Side-chain replacements in a nanobody against 4-carboxymuconolactone decarboxylase

The target was 4-carboxymuconolactone decarboxylase: MSGPEHPEVSGQPLQVGGGRAGVGDIAPKLAELTDEVLFADVGNRAGLGARDRSLVTVAALVAGGDAAQLRFHLGRAVENGVSRTELIEAITHLAFYAGWPKAMTSLGVAREVLGAD

The starting binder was a nanobody (VHH): QVQLQESGGGLVQAGGSLRLSCAASGRTDRIRIMGWFRKAPGKEREFVAAIYLFSGKTYYADSVKGRFAFSRDNAKNTVYLQMNSLKPEDTAVYYCVATRYYTDEPSDPSRYDYWGQGTQVTVSS

Backbone model:
């Protein structure tokens, strides 16, 4: 007899982020807060558009060196209307404010997720 | 290294419905976007729909918006295109497509690394 079926969100081991998809199996409360409060509420507030919110989030993750989370948020930024060219320009810009090693690490993540030109 | 297998095509009367399936196999762990293109005789390939697999966000060509809808099963290796209110002009070979990369241009066929063999949809008047 096969074991219990995995929930849909746990079937994506190669992607980081996404609340329940990322940590639902180990931290269900944090996963709930991520999906319901961060993504569904704060991220949708009218005072800043989704595109601009994604750029701010990417900038914060570049500066913090959070490569795993950056991997998810580069993809989300594209979905929210930030072009690949704009993301590369943002990382280039951030070399001067967040530091060259942080920018170089982030370009490695961008190559993985967005591809080369 | 990724194979896409379409199914669910066939003959249907105008106003009817069909559900296309696309199963991905091989190295599917990095597939980020799946979609559908179609080709009618004498016409160029036309974008139909795309889905960003992790978020579930969808894009549709204007000609099918409101009539076609994506869904996917829990395994994420299979996507479905529900086609309602079909018209004779929807007659085409429908190709499943996939890419390993995010793109802000999901309607551009050059963005897709993998293409299925195609499944025929014929809508009779």

The binder's CDR2 and CDR3 loops initially met a largely helical site formed by target residues F72, G75, V78, E79, V113 and L114, together with loop residues around Q15, S83 and G115. Numbering ran sequentially along each chain and followed no antibody scheme. All complexes were modeled, and the binding outcomes drawn from them were predictions, not measurements. Each mutant was built on and compared with the incumbent, the best design up to that point.

The first mutant carried Y101R in CDR3, where the tyrosine had rested against target L114 and G115. This variant was predicted to bind far worse. It could not be placed reliably on the target, so its contacts were unknown. A flexible, charged arginine was probably a poor substitute for a flat ring lying over a leucine and the exposed backbone of a glycine.

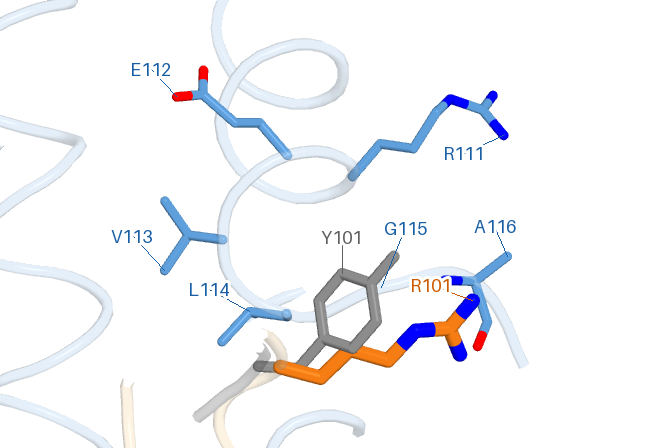
Y101R laid onto the incumbent's pose near target L114 and G115, with the old side chain gray, the new one orange and target residues blue. Dashes in these pictures mark polar contacts in a single prediction; the description keeps to bonds found in a majority of the models.

The next mutant paired R32K in CDR1 with L53F in CDR2. Binder R32 had only grazed target E112 and V113, and L53 had grazed target Q12. Predicted affinity was roughly maintained, and the incumbent stayed. Neither new side chain held a contact, although in the shifted pose binder Y102 gained packing and a hydrogen bond with target E79. Both replaced residues appeared peripheral in this design.

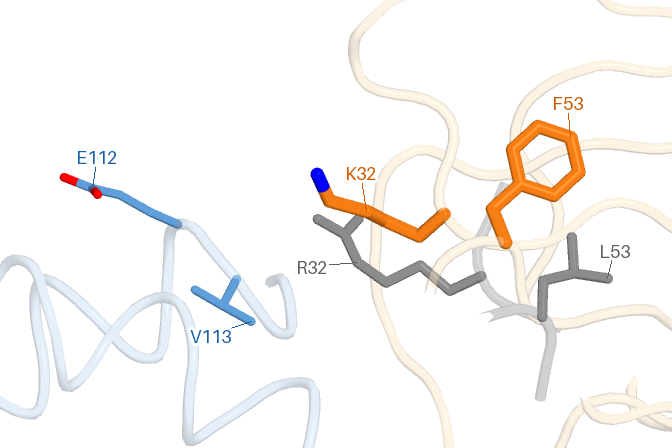
R32K and L53F in the binder, with target E112 and V113.

F54S in CDR2 was then combined with Y101R. Binder F54 had lain against target Q15, G17, G18, A21 and F72, and Y101 against target L114 and G115. The pair greatly weakened predicted binding and left no dependable pose. Serine could hardly cover the same surface as phenylalanine, but Y101R had been damaging alone, so any cost of F54S could not be separated.

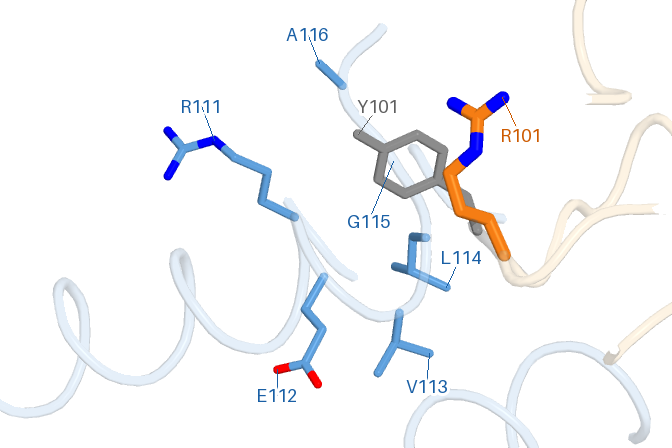
Y101R from the double mutant, beside target residues R111 to A116.

R111K replaced a binder CDR3 arginine that had no persistent contact with the target. Essentially no effect on affinity was expected, and the replacement was not kept. The lysine also stayed unengaged, consistent with a mild exchange outside the interface, though the pose moved and binder Y102 lost its packing against target V113.

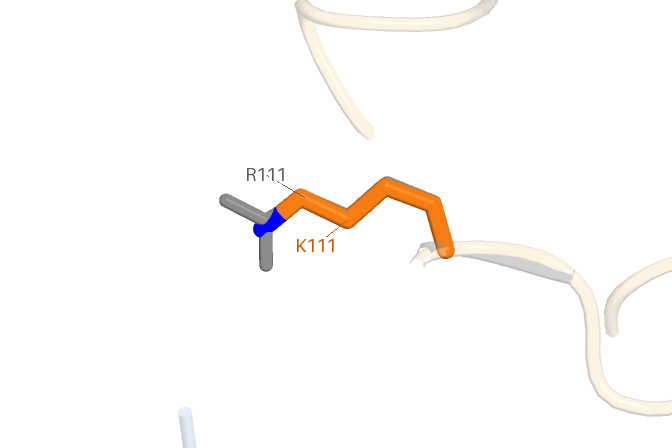
Binder R111K, with the old binder laid onto the new pose and no target residue close enough to draw.

Y52K changed a CDR2 tyrosine that had leaned on target E79. The modeled interface bound far worse, and no trustworthy arrangement of the complex emerged. A lysine beside a glutamate might have formed a salt bridge, but the result suggested that the packing of the ring was worth more here than an opposite charge.

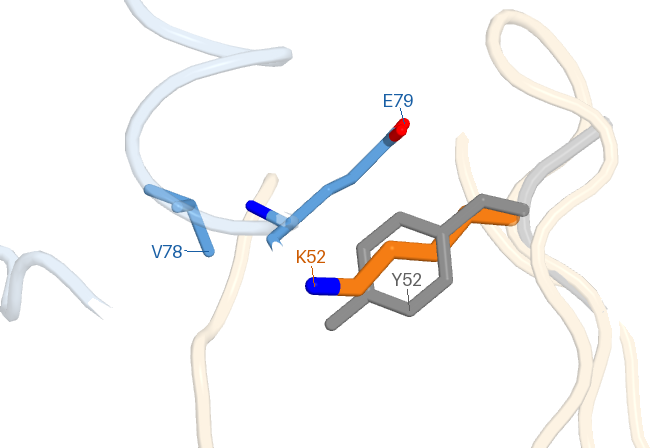
Y52K laid onto the incumbent's pose, with target V78 and E79.

Y52D put aspartate in place of the same tyrosine against target E79. Predicted affinity worsened sharply, again with the binder's placement uncertain. Repulsion from the glutamate may have contributed, but since both charges had fared badly, loss of the large, uncharged ring was the simpler shared explanation.

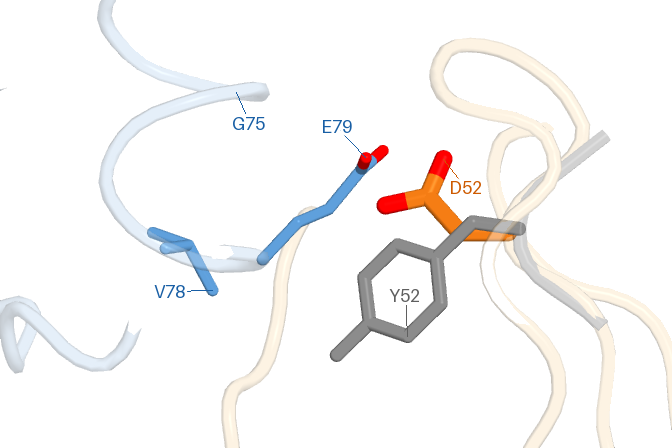
Y52D laid onto the incumbent's pose, with target G75, V78 and E79.

S55F in CDR2 came with Y102F in CDR3. Binder S55 had hydrogen-bonded to target E79, while Y102 had covered target G75, V78 and V113 and shared a backbone hydrogen bond with V113. The pair left predicted binding about as it was and was not adopted. In a shifted pose, binder F55 traded the hydrogen bond for packing against target F72, G75, R76 and E79, perhaps an even exchange. Binder F102 kept the tyrosine's contacts, suggesting that they did not need the hydroxyl.

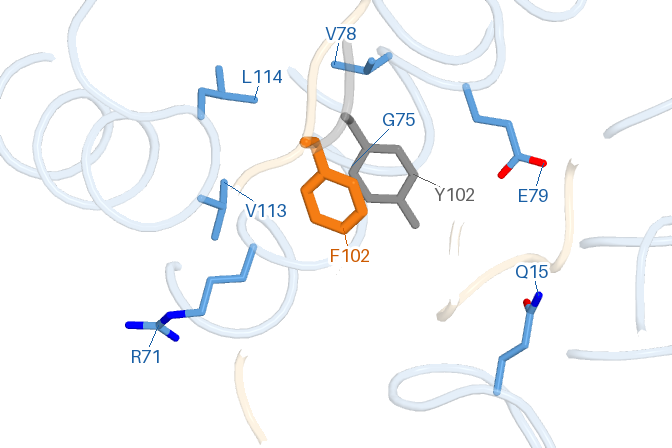
Y102F among target residues including G75, V78, E79 and V113.

Another mutant carried Y52R and Y59W, both in CDR2. Binder Y52 had packed against target E79, which Y59 had only brushed. The predicted effect on affinity was strongly detrimental, and the complex was too uncertain to assign contacts. The result matched the earlier charged replacements of Y52, although the bulkier tryptophan could also have contributed.

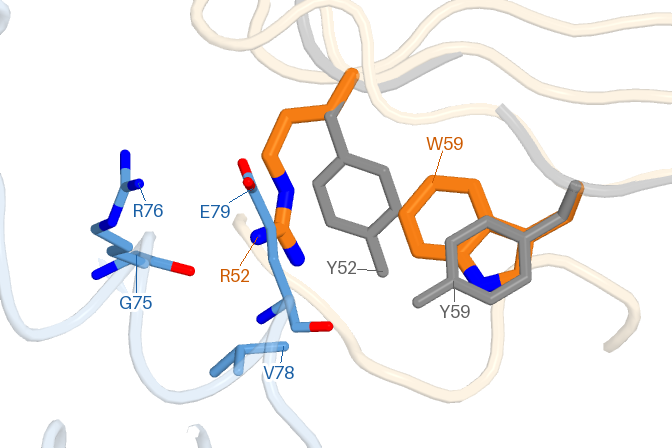
Y52R and Y59W laid onto the incumbent's pose, with target G75, R76, V78 and E79.

R30K in CDR1 was paired with K57R in CDR2. Binder R30 had scarcely reached target E112, and K57 had hydrogen-bonded to the backbone of target E79. The variant was predicted to bind much like the incumbent, which was retained. The pose shifted, and binder K30 made no lasting contact. Binder R57 kept the backbone bond, packed against target E79 and added a hydrogen bond to target N80. Its longer reach plausibly allowed these extra contacts, but they brought no evident advantage.

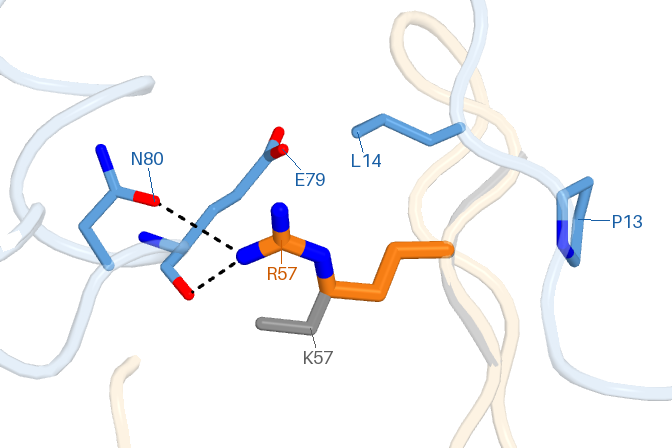
K57R near target P13, L14, E79 and N80, with the old binder laid onto the new pose.

Y101I and D104L introduced aliphatic side chains into CDR3, where Y101 had met target L114 and G115 and D104 had met target S83. Together they severely weakened predicted binding, and no reliable pose was found. A branched isoleucine may have been unable to reproduce the tyrosine's flat face, although the leucine could equally have been responsible.

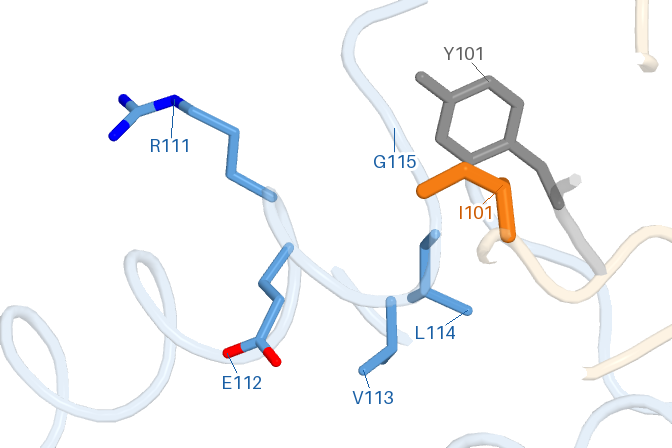
Y101I beside target residues R111 to G115.

D104T alone replaced the CDR3 aspartate that had touched target S83. The predicted effect on affinity was beneficial, and this mutant became the incumbent. Binder T104 settled against target V78 and G81, and as the pose adjusted, binder R32 gained packing against target V113. The small, uncharged threonine, with its methyl group, probably suited the nearby valine, though the gain may have come partly from the repositioning.

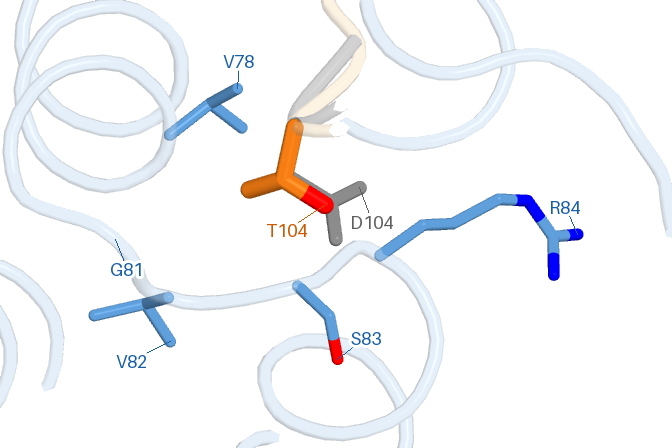
D104T with target V78 and residues G81 to R84.

On that background, R32V in CDR1 was combined with Y101D in CDR3. In the new incumbent, binder R32 had formed a salt bridge with target E112 and touched V113, while binder Y101 had spanned target E112 to G115. The variant was predicted to bind far worse and lacked a credible pose. Valine could not preserve the salt bridge, and aspartate replaced the ring with a negative charge near target E112, so either could have explained the loss.

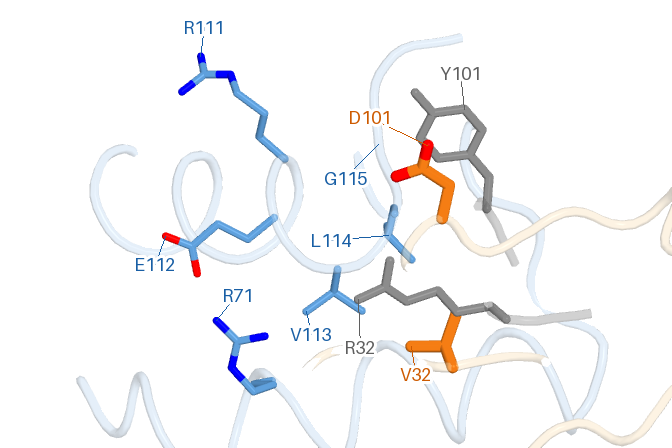
Y101D and R32V, with target R71 and residues R111 to G115.

Y52F in CDR2 was next made with P106L in CDR3. Binder Y52 had rested on target E79, whereas P106 had held no stable contact. Predicted affinity improved, and both replacements joined D104T in the incumbent. The pose shifted, with binder F52 now lying against target V78 as well as E79, while L106 remained unengaged. A ring without its hydroxyl may have fitted the hydrophobic valine better, but removing the proline could also have altered CDR3, and neither replacement was tested alone.

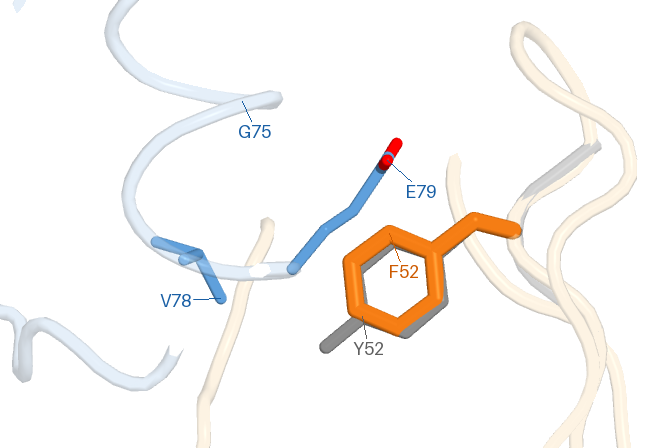
Y52F near target G75, V78 and E79, with the old binder laid onto the new pose.

F52I in CDR2 was paired with R100S in CDR3. Binder F52 had contacted target V78 and E79, and R100 had lightly touched target V113. The pair weakened predicted binding by a large margin. In the altered pose, binder I52 kept only target E79, and S100 skimmed target E112 and V113. Binder T104 also lost target V78, although binder F54 gained target G75. Poorer coverage of that valine was a plausible cause, consistent with a need for a ring at binder position 52, but R100S could not be excluded.

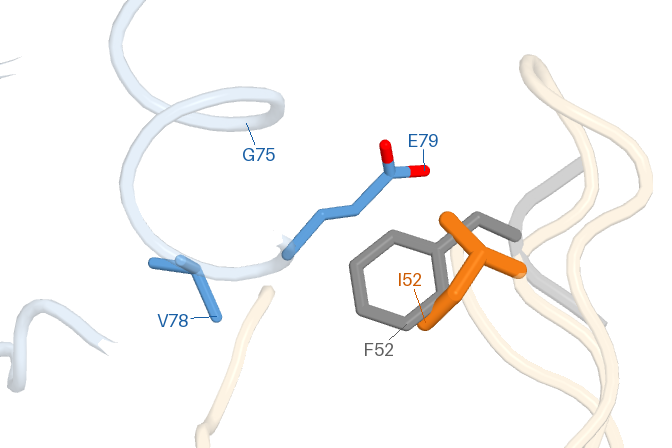
F52I with target G75, V78 and E79.

Binder R111K was tried again on the updated incumbent, in which this CDR3 arginine still lacked a regular partner on the target. No appreciable effect on affinity was expected, and arginine was retained. The pose moved but the lysine found no steady contact, which probably explained the indifference.

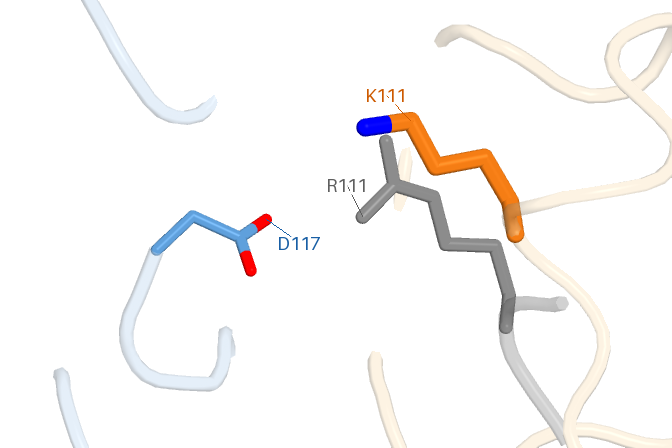
Binder R111K with target D117.

T58S in CDR2 was combined with T104D, which restored the original CDR3 aspartate. Binder T58 had made no sustained contact, and T104 had packed against target V78 and G81. The variant was predicted to bind better and became the incumbent. Binder S58 formed a backbone-to-backbone hydrogen bond with target strand residue E8, with further hydrogen bonding to that backbone. Binder D104 returned to target S83 and bonded to the backbone of R84.

With the accompanying change of pose, target R76 gained packing from binder F54 and a hydrogen bond from binder Y102. Binder K57 exchanged packing against target E79 for a hydrogen bond to N80, and binder R32 lost its contacts with target E112 and V113. Because threonine had earlier outperformed aspartate at position 104, the gain plausibly arose from T58S or from the pair acting together, but no mutant isolated the cause.

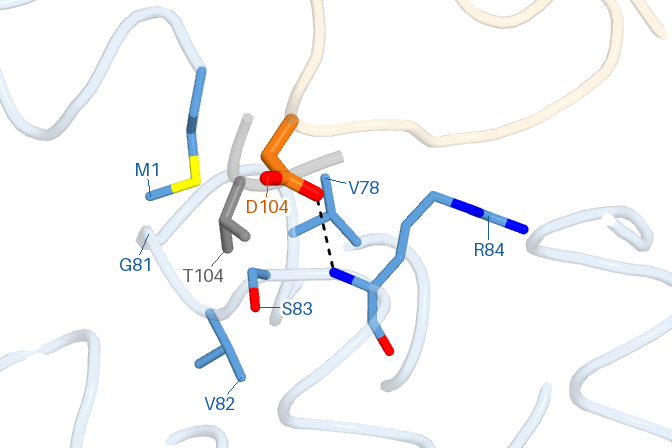
T104D with target M1, V78 and residues G81 to R84.

This mutant was the best design overall, with a confidently modeled interface and far better predicted binding than the starting nanobody. It differed from the start by Y52F, T58S and P106L: QVQLQESGGGLVQAGGSLRLSCAASGRTDRIRIMGWFRKAPGKEREFVAAIFLFSGKSYYADSVKGRFAFSRDNAKNTVYLQMNSLKPEDTAVYYCVATRYYTDELSDPSRYDYWGQGTQVTVSS

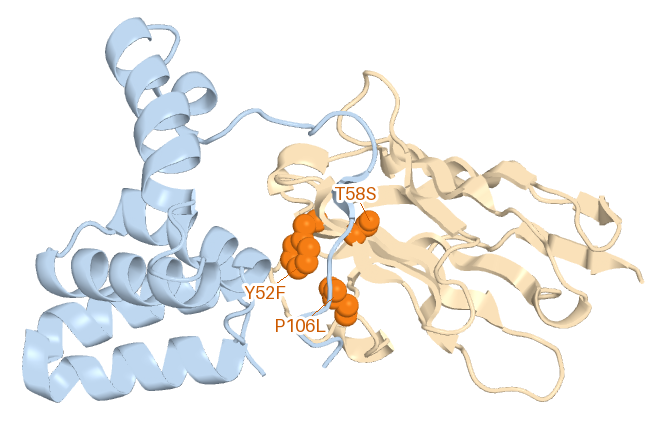
The final complex, with the target pale blue, the binder pale orange and the side chains changed by Y52F, T58S and P106L as orange spheres.

Taken together, the predictions favored a binder that laid aromatic side chains across the target's helices. Binder F52 covered target V78 and E79, F54 met target Q15, F72 and R76, Y101 lay over target E112, L114 and G115, and Y102 spanned target G75, V78, E79 and V113. The case for a ring was strongest at binder positions 52 and 101. At 54 it rested mainly on contacts, and at 102 phenylalanine appeared to be tolerated.

Around this core, the favored design used polar contacts: binder S55 with target E79, K57 with target E79 and N80, and the backbone of binder G56 and S58 with target S10 and E8, flanked by binder Y59 and Y60 on target P7 and E8. Binder position 104 suited a small polar residue, threonine or aspartate according to context. Binder R111 ended in a salt bridge with target D117, though near the like charge of target R84. The predictions argued chiefly against charged residues at binder positions 52 and 101, even with an opposite charge nearby, and less conclusively against exchanging either ring for isoleucine.